Researcher: A phenylalanine on one strand of our target, a DUF7700 domain-containing protein from a Poribacteria bacterium, lies against the heavy-chain CDR3 of an antibody Fv.

Target sequence: MAEITISAGGLEFRVEYRTFGGDRGPAVRVFGNVDGQDTQILRFDCFDHTPHYHYDPTGMDAYHFMDRAVTPDVVAYSLAQLRDNTKAMVKAAGYPDLASSVDGEAVANSIGDIRAAMEGAAAEAGAQ

Starting Fv: VH: QVQLQQWGAGLLKPSETLSLTCGVYGESLKDKLWSWVRQPPGKRLEWIGEIFSNGWTNYHPSLKSRVTISLDMSKNQFSLNLTSVTAADTAVYFCARYTFGRDEGLDPWGQGTLVTVSS VL: DIQMTQSPSFVSASVGDRVTITCRASQGVDDQLAWYQQKPGKAPKLVIYAASNLASGVPSRFSGSGSGTEFTLTISSLQPEDFATYYCQHTYGNPSFGQGTKLEIK

Modelled complex:
């Protein structure tokens, strides 16, 4: 399944459909330039059974489970977090300099494109 | 530091049920995948299945009709039952944690339990 | 199931040697590949995750590479404690393991 990249607010949002063990779902990885390096800052894995998201997934890697009993639409939840809290999440992931350069309004304005990419990835996976 | 300790009967007769328990120390069972893996003598590791704290299970298709993995949140333990055993089920059985992110592998593992099914 | 094939099945080597072990998947698994070290009578120990990342506490003489269908584990200068059996494992679907590579002292 092809990866789709949306650039917004000084970040890249790379959308794909992931398979992980017996689980699967659309995912968005958030990348930023950290000291000249293309660095994964956040990842949202909107899996069917074990949906979760990561701060700093290639470094300290703190992750949090999204409980479908409380949050049944994990894609919508993840996109709401990106719309409202990307700058804060980048800082919490341990990248305060990068966070200071994030344009949160530009990210918010691009959520529709990210959603369409995630929905497209899920639809393509279902047609296979 | 997370540690897994496992126990259960190691000698069975054909048609009996294998029953093993894994105790988890140093963290909660919540929001992790808890797995069982076995290794027949001199052979490769064979993944059996896993359970998540929401009750979702995923089993190897060849074992699905005979295997049950369960959680006991109050004791912080998870278990393996494999029914109708034969000599082919003789193996060392391991419990392990399967985490997300940078630990996209099995870590840590229990100490292993040899289960022998008499022929 | 995705089939994992390791080569060689056995390596005879001396302390200080460089050793490379190969793992091939029957279909693409992206970078979703782990390597384990197992000594007799012990549980496996995670060495490499996500094809190329060292697990916690693993010496830097271990390295992993590859993506898609072909992966390698390299030990740049063997130490006495490295003699063990090594397994690859994918996480792209239901996990499965390679048949193992036994690394023996020459």
């Amino acid at each position: 399944m092809a990866e789709i990249t949306i650039s917004a607010g000084g970040l890249e949002f790379r959308v794909e459909y992931r398979t992980f063990g017996g689980d699967r779902g659309p995912a968005v990885r958030v990348f930023g330039n950290v000291d000249g390096q293309d660095t994964q800052i956040l990842r949202f894995d909107c899996f069917d059974h074990t949906p979760h998201y990561h701060y700093d997934p290639t470094g300290m890697d703190a992750y949090h489970f999204m409980d479908r009993a409380v949050t049944p639409d994990v894609v919508a939840y993840s996109l709401a977090q990106l719309r409202d809290n990307t700058k804060a999440m980048v800082k919490a992931a341990g990248y305060p300099d990068l966070a200071s350069s994030v344009d949160g309004e530009a990210v918010a304005n691009s959520i529709g494109d990210i959603r369409a990419a995630m929905e497209g990835a899920a639809a393509e996976a279902g047609a296979q | 530091q997370v540690q897994l300790q496992q126990w259960g009967a190691g000698l069975l007769k054909p048609s009996e049920t294998l029953s093993l328990t894994c105790g988890v120390y140093g963290e909660s069972l919540k929001d992790k995948l808890w797995s069982w893996v076995r290794q027949p003598p001199g052979k490769r590791l064979e993944w059996i299945g896993e359970i998540f704290s929401n009750g979702w299970t995923n089993y190897h298709p060849s074992l699905k009709s005979r295997v049950t993995i369960s959680l006991d949140m109050s004791k912080n333990q998870f278990s393996l039952n494999l029914t109708s055993v034969t000599a082919a089920d003789t193996a060392v059985y391991f419990c392990a944690r399967y985490t997300f992110g940078r630990d996209e592998g099995l870590d840590p593992w229990g100490q292993g339990t040899l289960v022998t099914v008499s022929s | 199931d995705i089939q994992m094939t390791q080569s060689p099945s056995f390596v005879s080597a001396s302390v200080g040697d460089r050793v490379t072990i190969t793992c091939r998947a029957s279909q693409g698994v992206d970078d979703q590949l782990a390597w384990y070290q197992q000594k007799p009578g012990k549980a496996p120990k995670l060495v490499i995750y996500a094809a190329s990342n060292l697990a916690s506490g693993v010496p830097s003489r271990f390295s992993g590479s590859g993506s898609g269908t072909e992966f390698t584990l390299t030990i740049s200068s063997l130490q006495p404690e490295d003699f063990a059996t090594y397994y690859c494992q994918h996480t792209y679907g239901n996990p499965s393991f390679g048949q193992g590579t036994k690394l023996e002292i020459k």

How should I read the results?

Modeller: Every structure and outcome is computed, with no measured affinity behind it. That phenylalanine is Phe20. Target residues have no prefix, binder residues take H: or L:, and numbering is sequential along each chain. Each candidate is compared with the reference, the best design so far.

Researcher: Take H:Y98F/H:E104R. In CDR-H3, both old residues touch Phe20, and H:Glu104 forms salt bridges with Arg18 and Arg43.

Modeller: The calculation favors the pair, which becomes the reference. H:Phe98 still meets Phe20, now joined by L:Gln32, while H:Arg104 has no stable partner. The salt bridges seem dispensable, though neither replacement can be credited alone.

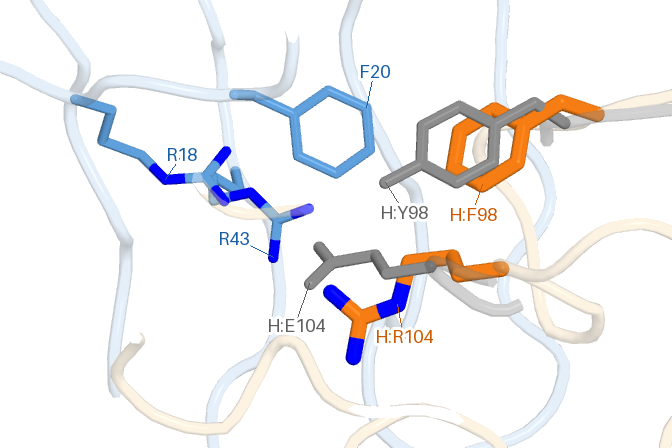
H:Y98F/H:E104R near Arg18, Phe20 and Arg43, with old side chains gray, new ones orange and target residues blue. These views use one predicted model apiece and draw its polar contacts as dashes; some don't hold up in repeat predictions, and the text doesn't count them.

Researcher: What about H:F100L? This CDR-H3 ring contacts Phe20, Thr50, His52, Tyr63 and Phe65.

Modeller: It is disfavored. Leucine keeps only Phe20 and Phe65, probably because it cannot span this largely aromatic pocket as a flat ring does.

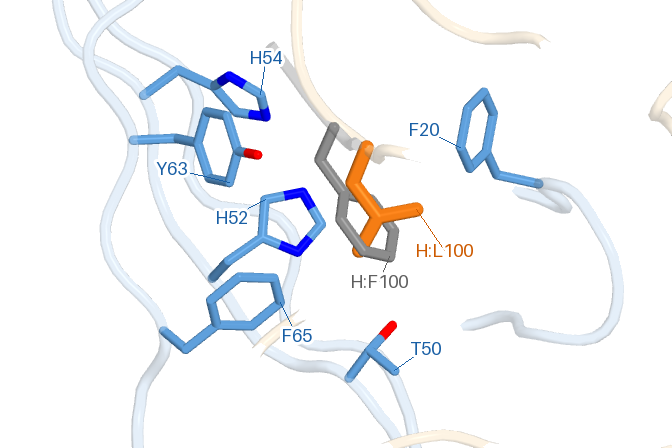
H:F100L with Phe20, Thr50, His52, Tyr63 and Phe65.

Researcher: And L:T91N, in CDR-L3, where threonine has a backbone-to-backbone hydrogen bond with Gly21?

Modeller: That is favored and carried forward. The bond persists and L:Gln32 leaves Phe20, so the contacts do not explain the gain.

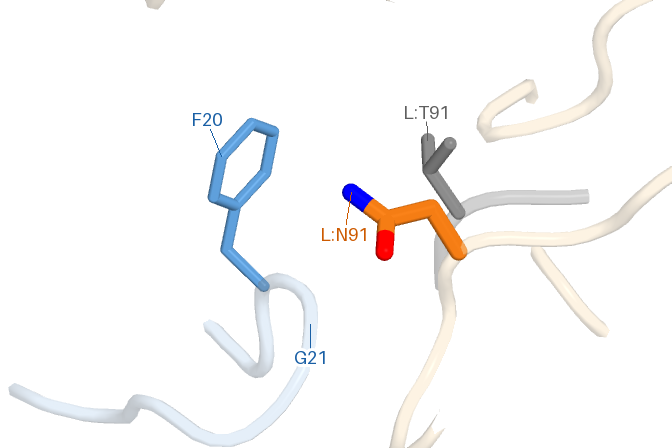
L:T91N beside Phe20 and Gly21.

Researcher: Consider H:F100G/H:R102M/L:Y92P. H:Phe100 fills its pocket, H:Arg102 hydrogen-bonds with Gly59 and Asp61, and L:Tyr92 rests against Thr19.

Modeller: The calculation strongly disfavors it and cannot place the binder reliably. Losing the ring is a plausible cause, but three contact points change together.

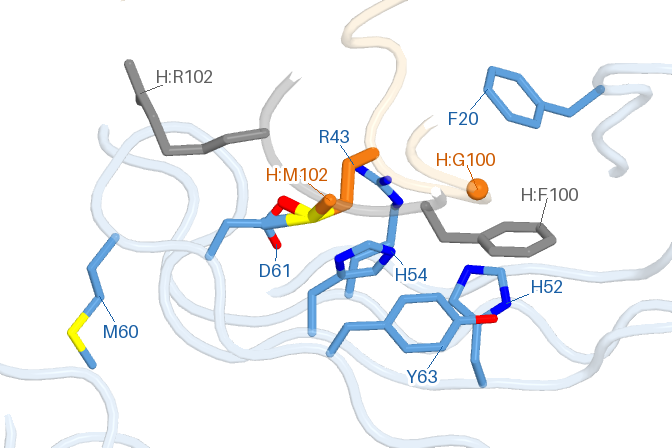
H:F100G/H:R102M with Phe20, His52, Asp61 and Tyr63.

Researcher: How does H:D31P fare? The CDR-H1 aspartate lies against Phe65.

Modeller: It is heavily disfavored, although proline keeps that contact and adds a backbone hydrogen bond to Tyr63. The contacts offer no explanation; perhaps the rigid backbone strains the loop.

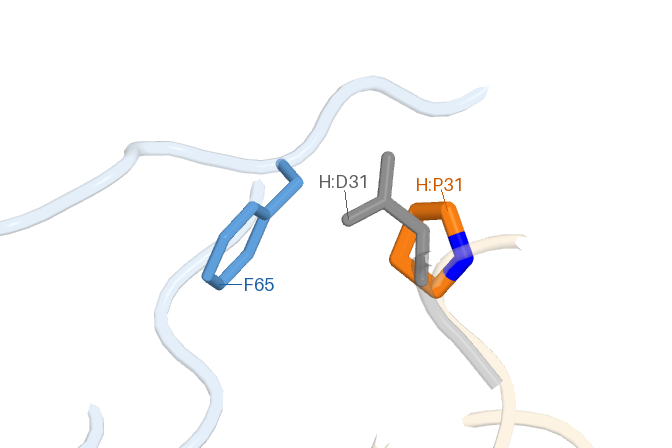
H:D31P beside Phe65.

Researcher: What of L:N91T/L:N94G? L:Asn91 bonds to Gly21, and L:Asn94 grazes Gly21 and Gly22.

Modeller: Strongly disfavored. The bond survives, L:Gly94 brushes only Gly21, and L:Gln32 returns to Phe20. Undoing the earlier gain probably contributes, and glycine may loosen the loop.

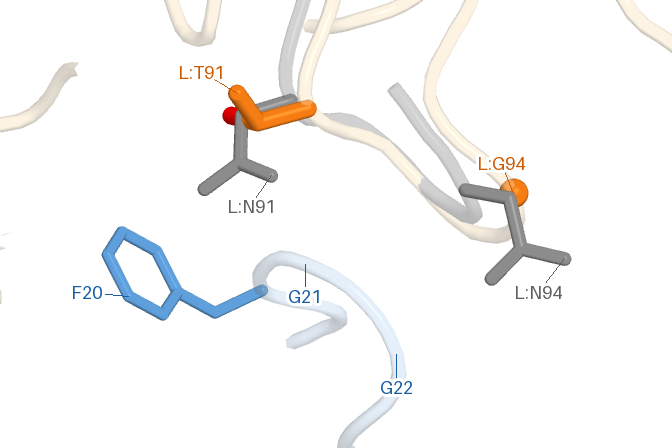
L:N91T/L:N94G near Phe20, Gly21 and Gly22.

Researcher: Suppose the pocket phenylalanine becomes alanine, H:F100A.

Modeller: The calculation disfavors that by a wide margin. Alanine reaches only Tyr63, and the binder shifts. H:Phe98 leaves Phe20, H:Arg102 moves onto it, and H:Asp103 pairs with Arg43. These new contacts apparently cannot make up for an emptied pocket.

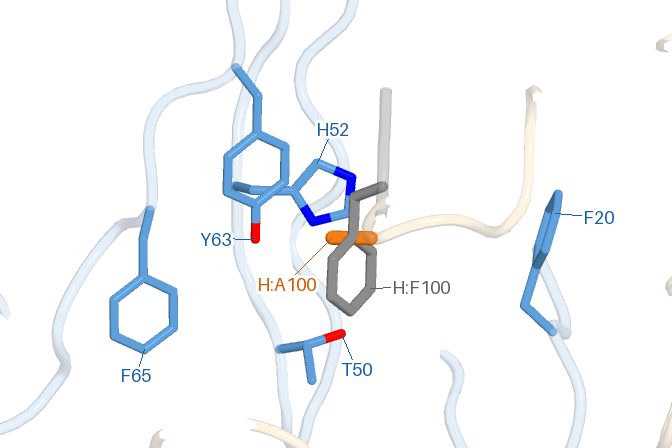
H:F100A with Phe20, Thr50, His52, Tyr63 and Phe65.

Researcher: And L:N91L, at the asparagine bonded to Gly21?

Modeller: This one is disfavored. H:Arg102 gains contact with Thr58, but leucine only skims Gly21 and the hydrogen bond disappears. The side chain may influence how the backbone sits.

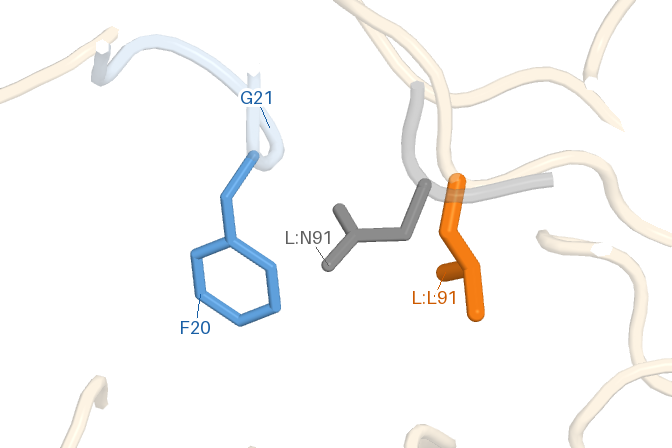
L:N91L beside Phe20 and Gly21.

Researcher: Take H:T57E/H:T99N/L:G93D. H:Thr57 has no lasting contact, H:Thr99 grazes Tyr63, and L:Gly93 shares a backbone hydrogen bond with Gly21.

Modeller: Favored by the calculation, this becomes the reference. Neither new heavy-chain residue holds the target, and L:Asp93 merely brushes Gly21 and Gly22. H:Trp56 gains Asp23, L:Tyr92 trades packing against Thr19 for a backbone hydrogen bond to it, and H:Arg102 loses its bond to Asp61. The benefit may be indirect, and no single replacement can claim it.

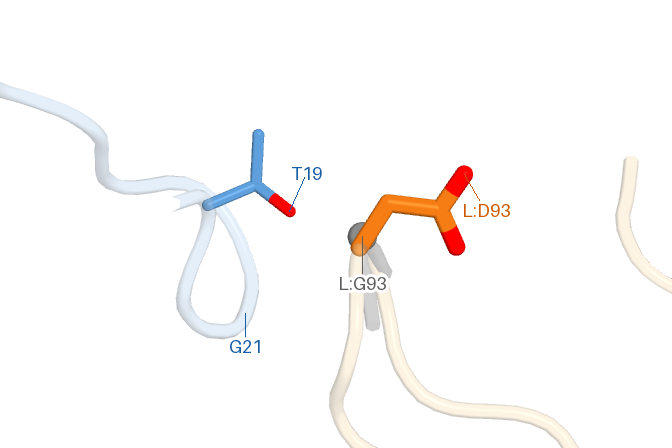
L:G93D near Thr19 and Gly21.

Researcher: What about H:F52Y/H:G101S? H:Phe52, in CDR-H2, contacts Thr50 and Phe65, while H:Gly101 lightly touches Asp61 and Tyr63.

Modeller: The pair is disfavored, though both positions keep their contacts. H:Arg102 regains Asp61 and H:Asp103 pairs with Arg43, but H:Arg104 loses a salt bridge it makes with Asp61 in the reference. That loss may matter, though the cause is unclear.

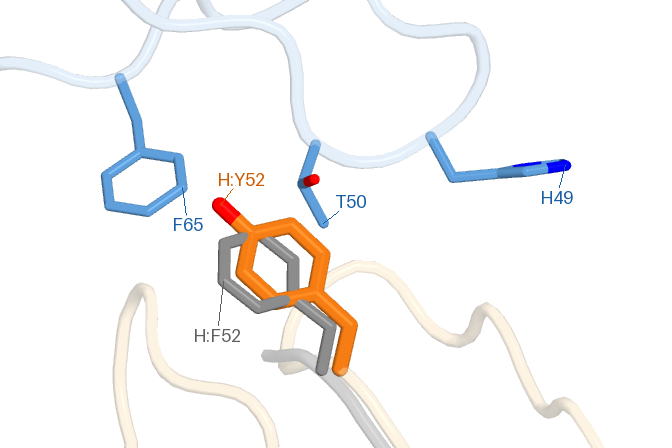
H:F52Y with His49, Thr50 and Phe65.

Researcher: Consider H:W56Y/H:F100M/L:Q32L. H:Trp56 covers Gly22, Asp23, His49 and Thr50 and hydrogen-bonds to His49. H:Phe100 occupies the pocket, and L:Gln32 bonds to the Thr19 backbone.

Modeller: The calculation strongly disfavors it. Tyrosine touches His49 and bonds to the Gly22 backbone, methionine only skims the pocket, and leucine meets Phe20 instead of Thr19. Reduced coverage at both aromatic positions is a likely cause.

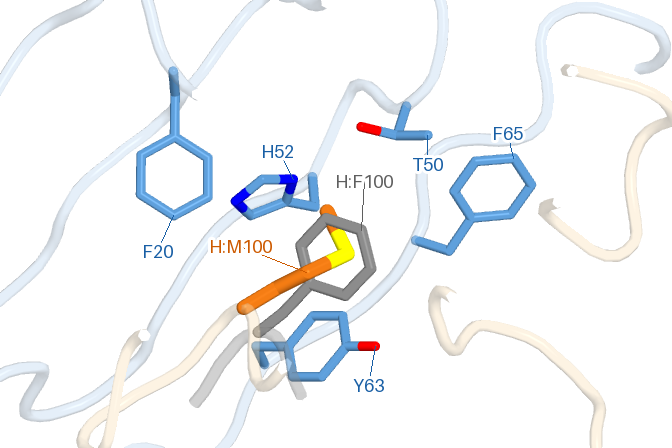
H:F100M with Phe20, Thr50, His52, Tyr63 and Phe65.

Researcher: And H:F100H/H:R104Y? Alongside the pocket ring, H:Arg104 touches Phe20 and pairs with Asp61, close to the like-charged Arg43.

Modeller: It is disfavored by a large margin. Histidine contacts Phe20 and His52 and hydrogen-bonds to Thr50, but misses Tyr63 and Phe65. H:Tyr104 finds no steady partner. The smaller polar ring and the lost salt bridge could both cost.

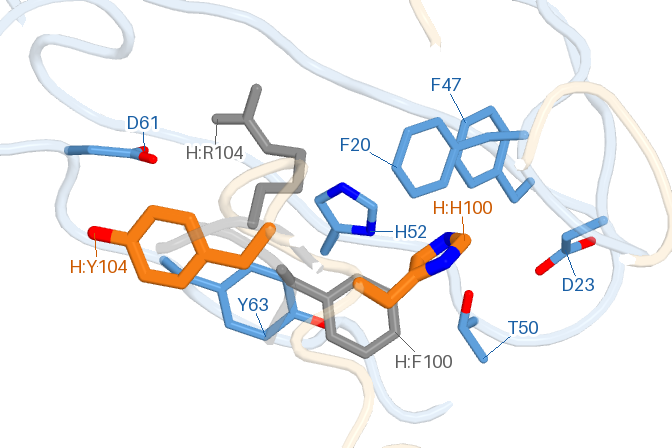
H:F100H/H:R104Y with Phe20, Thr50, His52, Asp61 and Tyr63.

Researcher: How about H:F98L/H:G101L/L:N94D? H:Phe98 contacts Phe20, H:Gly101 grazes Asp61 and Tyr63, and L:Asn94 grazes Gly21 and Gly22.

Modeller: The calculation disfavors these. L:Asp94 keeps its light contacts, neither leucine engages the target, and the unchanged H:Phe100 loses Phe20 and Phe65. Its neighbors may therefore help position it.

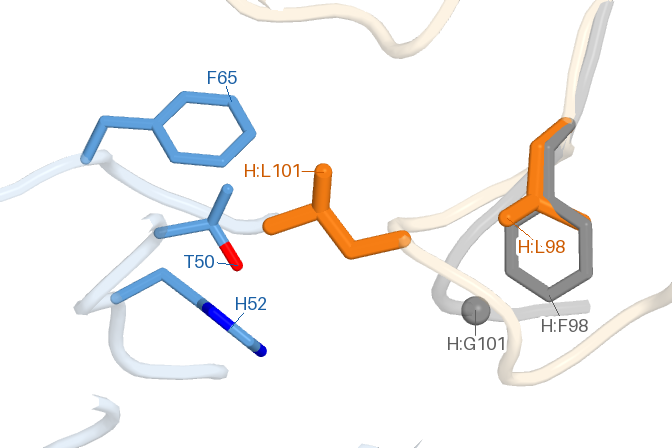
H:F98L/H:G101L near Thr50, His52 and Phe65, with the old binder laid onto the new pose.

Researcher: Take H:K32D/H:N54Y/L:N91S. H:Lys32 brushes Tyr63, H:Asn54 hydrogen-bonds to the His49 backbone, and L:Asn91 bonds to Gly21.

Modeller: This is heavily disfavored. Aspartate gains a hydrogen bond to Tyr63 and serine keeps Gly21, while tyrosine gives up His49 for contact with Phe65. The lost His49 bond is one suspect among three changes.

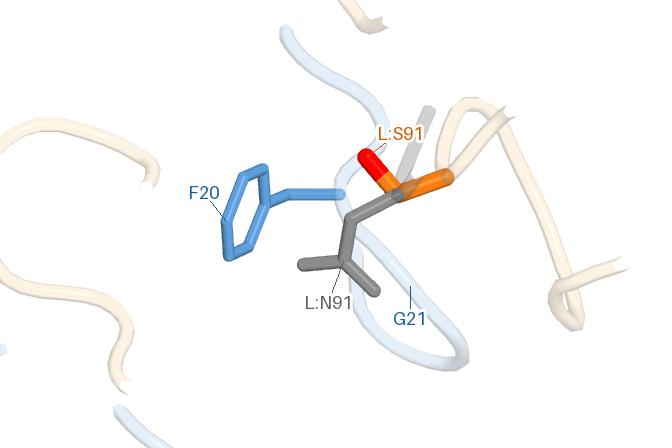
L:N91S beside Phe20 and Gly21.

Researcher: What of H:F52N, replacing the ring against Thr50 and Phe65?

Modeller: Strongly disfavored, with no dependable binding arrangement predicted. A small polar amide probably cannot supply the packing that phenylalanine and tyrosine both offer here.

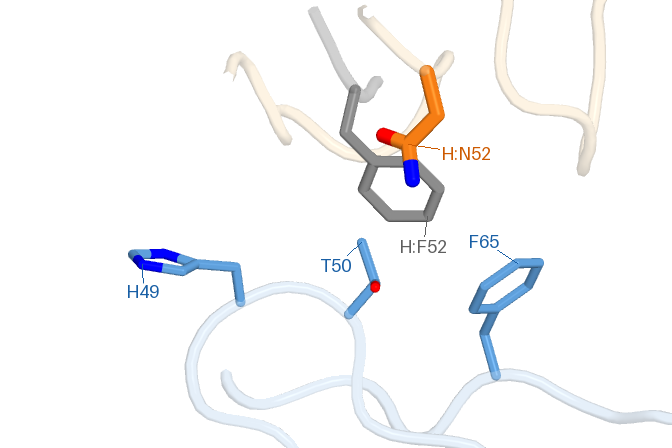
H:F52N with His49, Thr50 and Phe65.

Researcher: And H:F100W/L:Q32I/L:Y92S? H:Phe100 has its five pocket partners, and both light-chain residues hydrogen-bond with Thr19.

Modeller: The calculation disfavors it. Tryptophan keeps all five partners and serine keeps its backbone bond, but isoleucine trades Thr19 for Phe20, and H:Trp56 loses its hydrogen bond to His49. Those lost bonds may be responsible, so tryptophan cannot be judged separately.

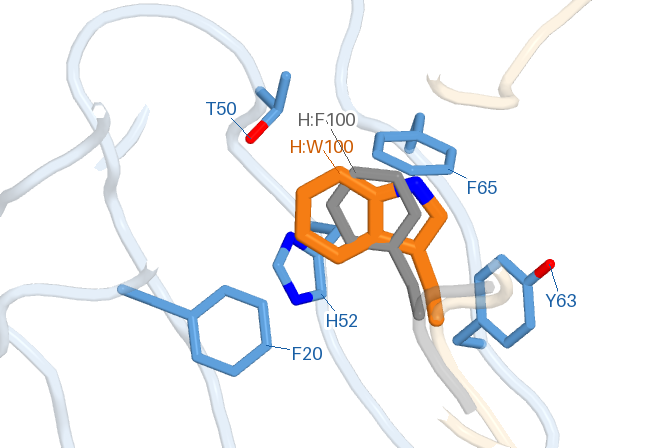
H:F100W with Phe20, Thr50, His52, Tyr63 and Phe65.

Researcher: Which design comes out best overall?

Modeller: The one carrying H:T57E/H:Y98F/H:T99N/H:E104R/L:T91N/L:G93D. It is strongly favored over the start, and its predicted interface is confident.

Final Fv: VH: QVQLQQWGAGLLKPSETLSLTCGVYGESLKDKLWSWVRQPPGKRLEWIGEIFSNGWENYHPSLKSRVTISLDMSKNQFSLNLTSVTAADTAVYFCARFNFGRDRGLDPWGQGTLVTVSS VL: DIQMTQSPSFVSASVGDRVTITCRASQGVDDQLAWYQQKPGKAPKLVIYAASNLASGVPSRFSGSGSGTEFTLTISSLQPEDFATYYCQHNYDNPSFGQGTKLEIK

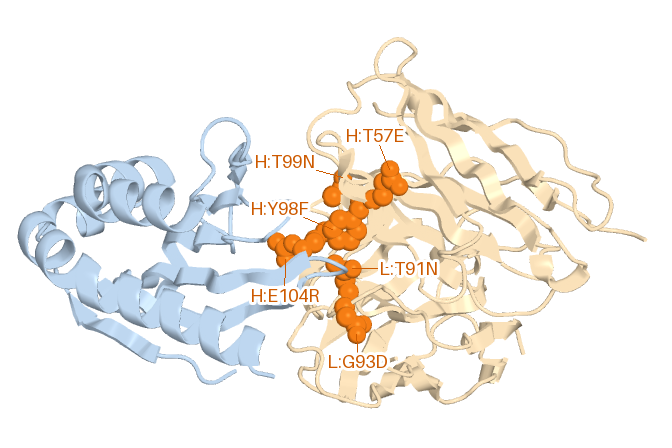
The final complex, with the target pale blue, the binder pale orange and side chains that differ from the start as orange spheres.

Researcher: What does this target want from a binder?

Modeller: The predictions favor aromatic coverage: H:Phe100 among Phe20, Thr50, His52, Tyr63 and Phe65, and H:Phe52 against Thr50 and Phe65. Replacements made singly support both. H:Trp56 over His49 and H:Phe98 against Phe20 extend that surface, though the evidence for them comes from combined changes.

Around the rings, the favored design has polar contacts: H:Asn54 with His49, H:Arg102 with Gly59, H:Arg104 with Asp61, and L:Gln32 and L:Tyr92 with Thr19. At L:91, beside Gly21, asparagine is preferred to threonine or leucine.

The predictions argue against smaller, non-aromatic side chains at H:100 or H:52, and against proline at H:31. An added hydrogen bond or salt bridge is no guarantee of a better predicted binder.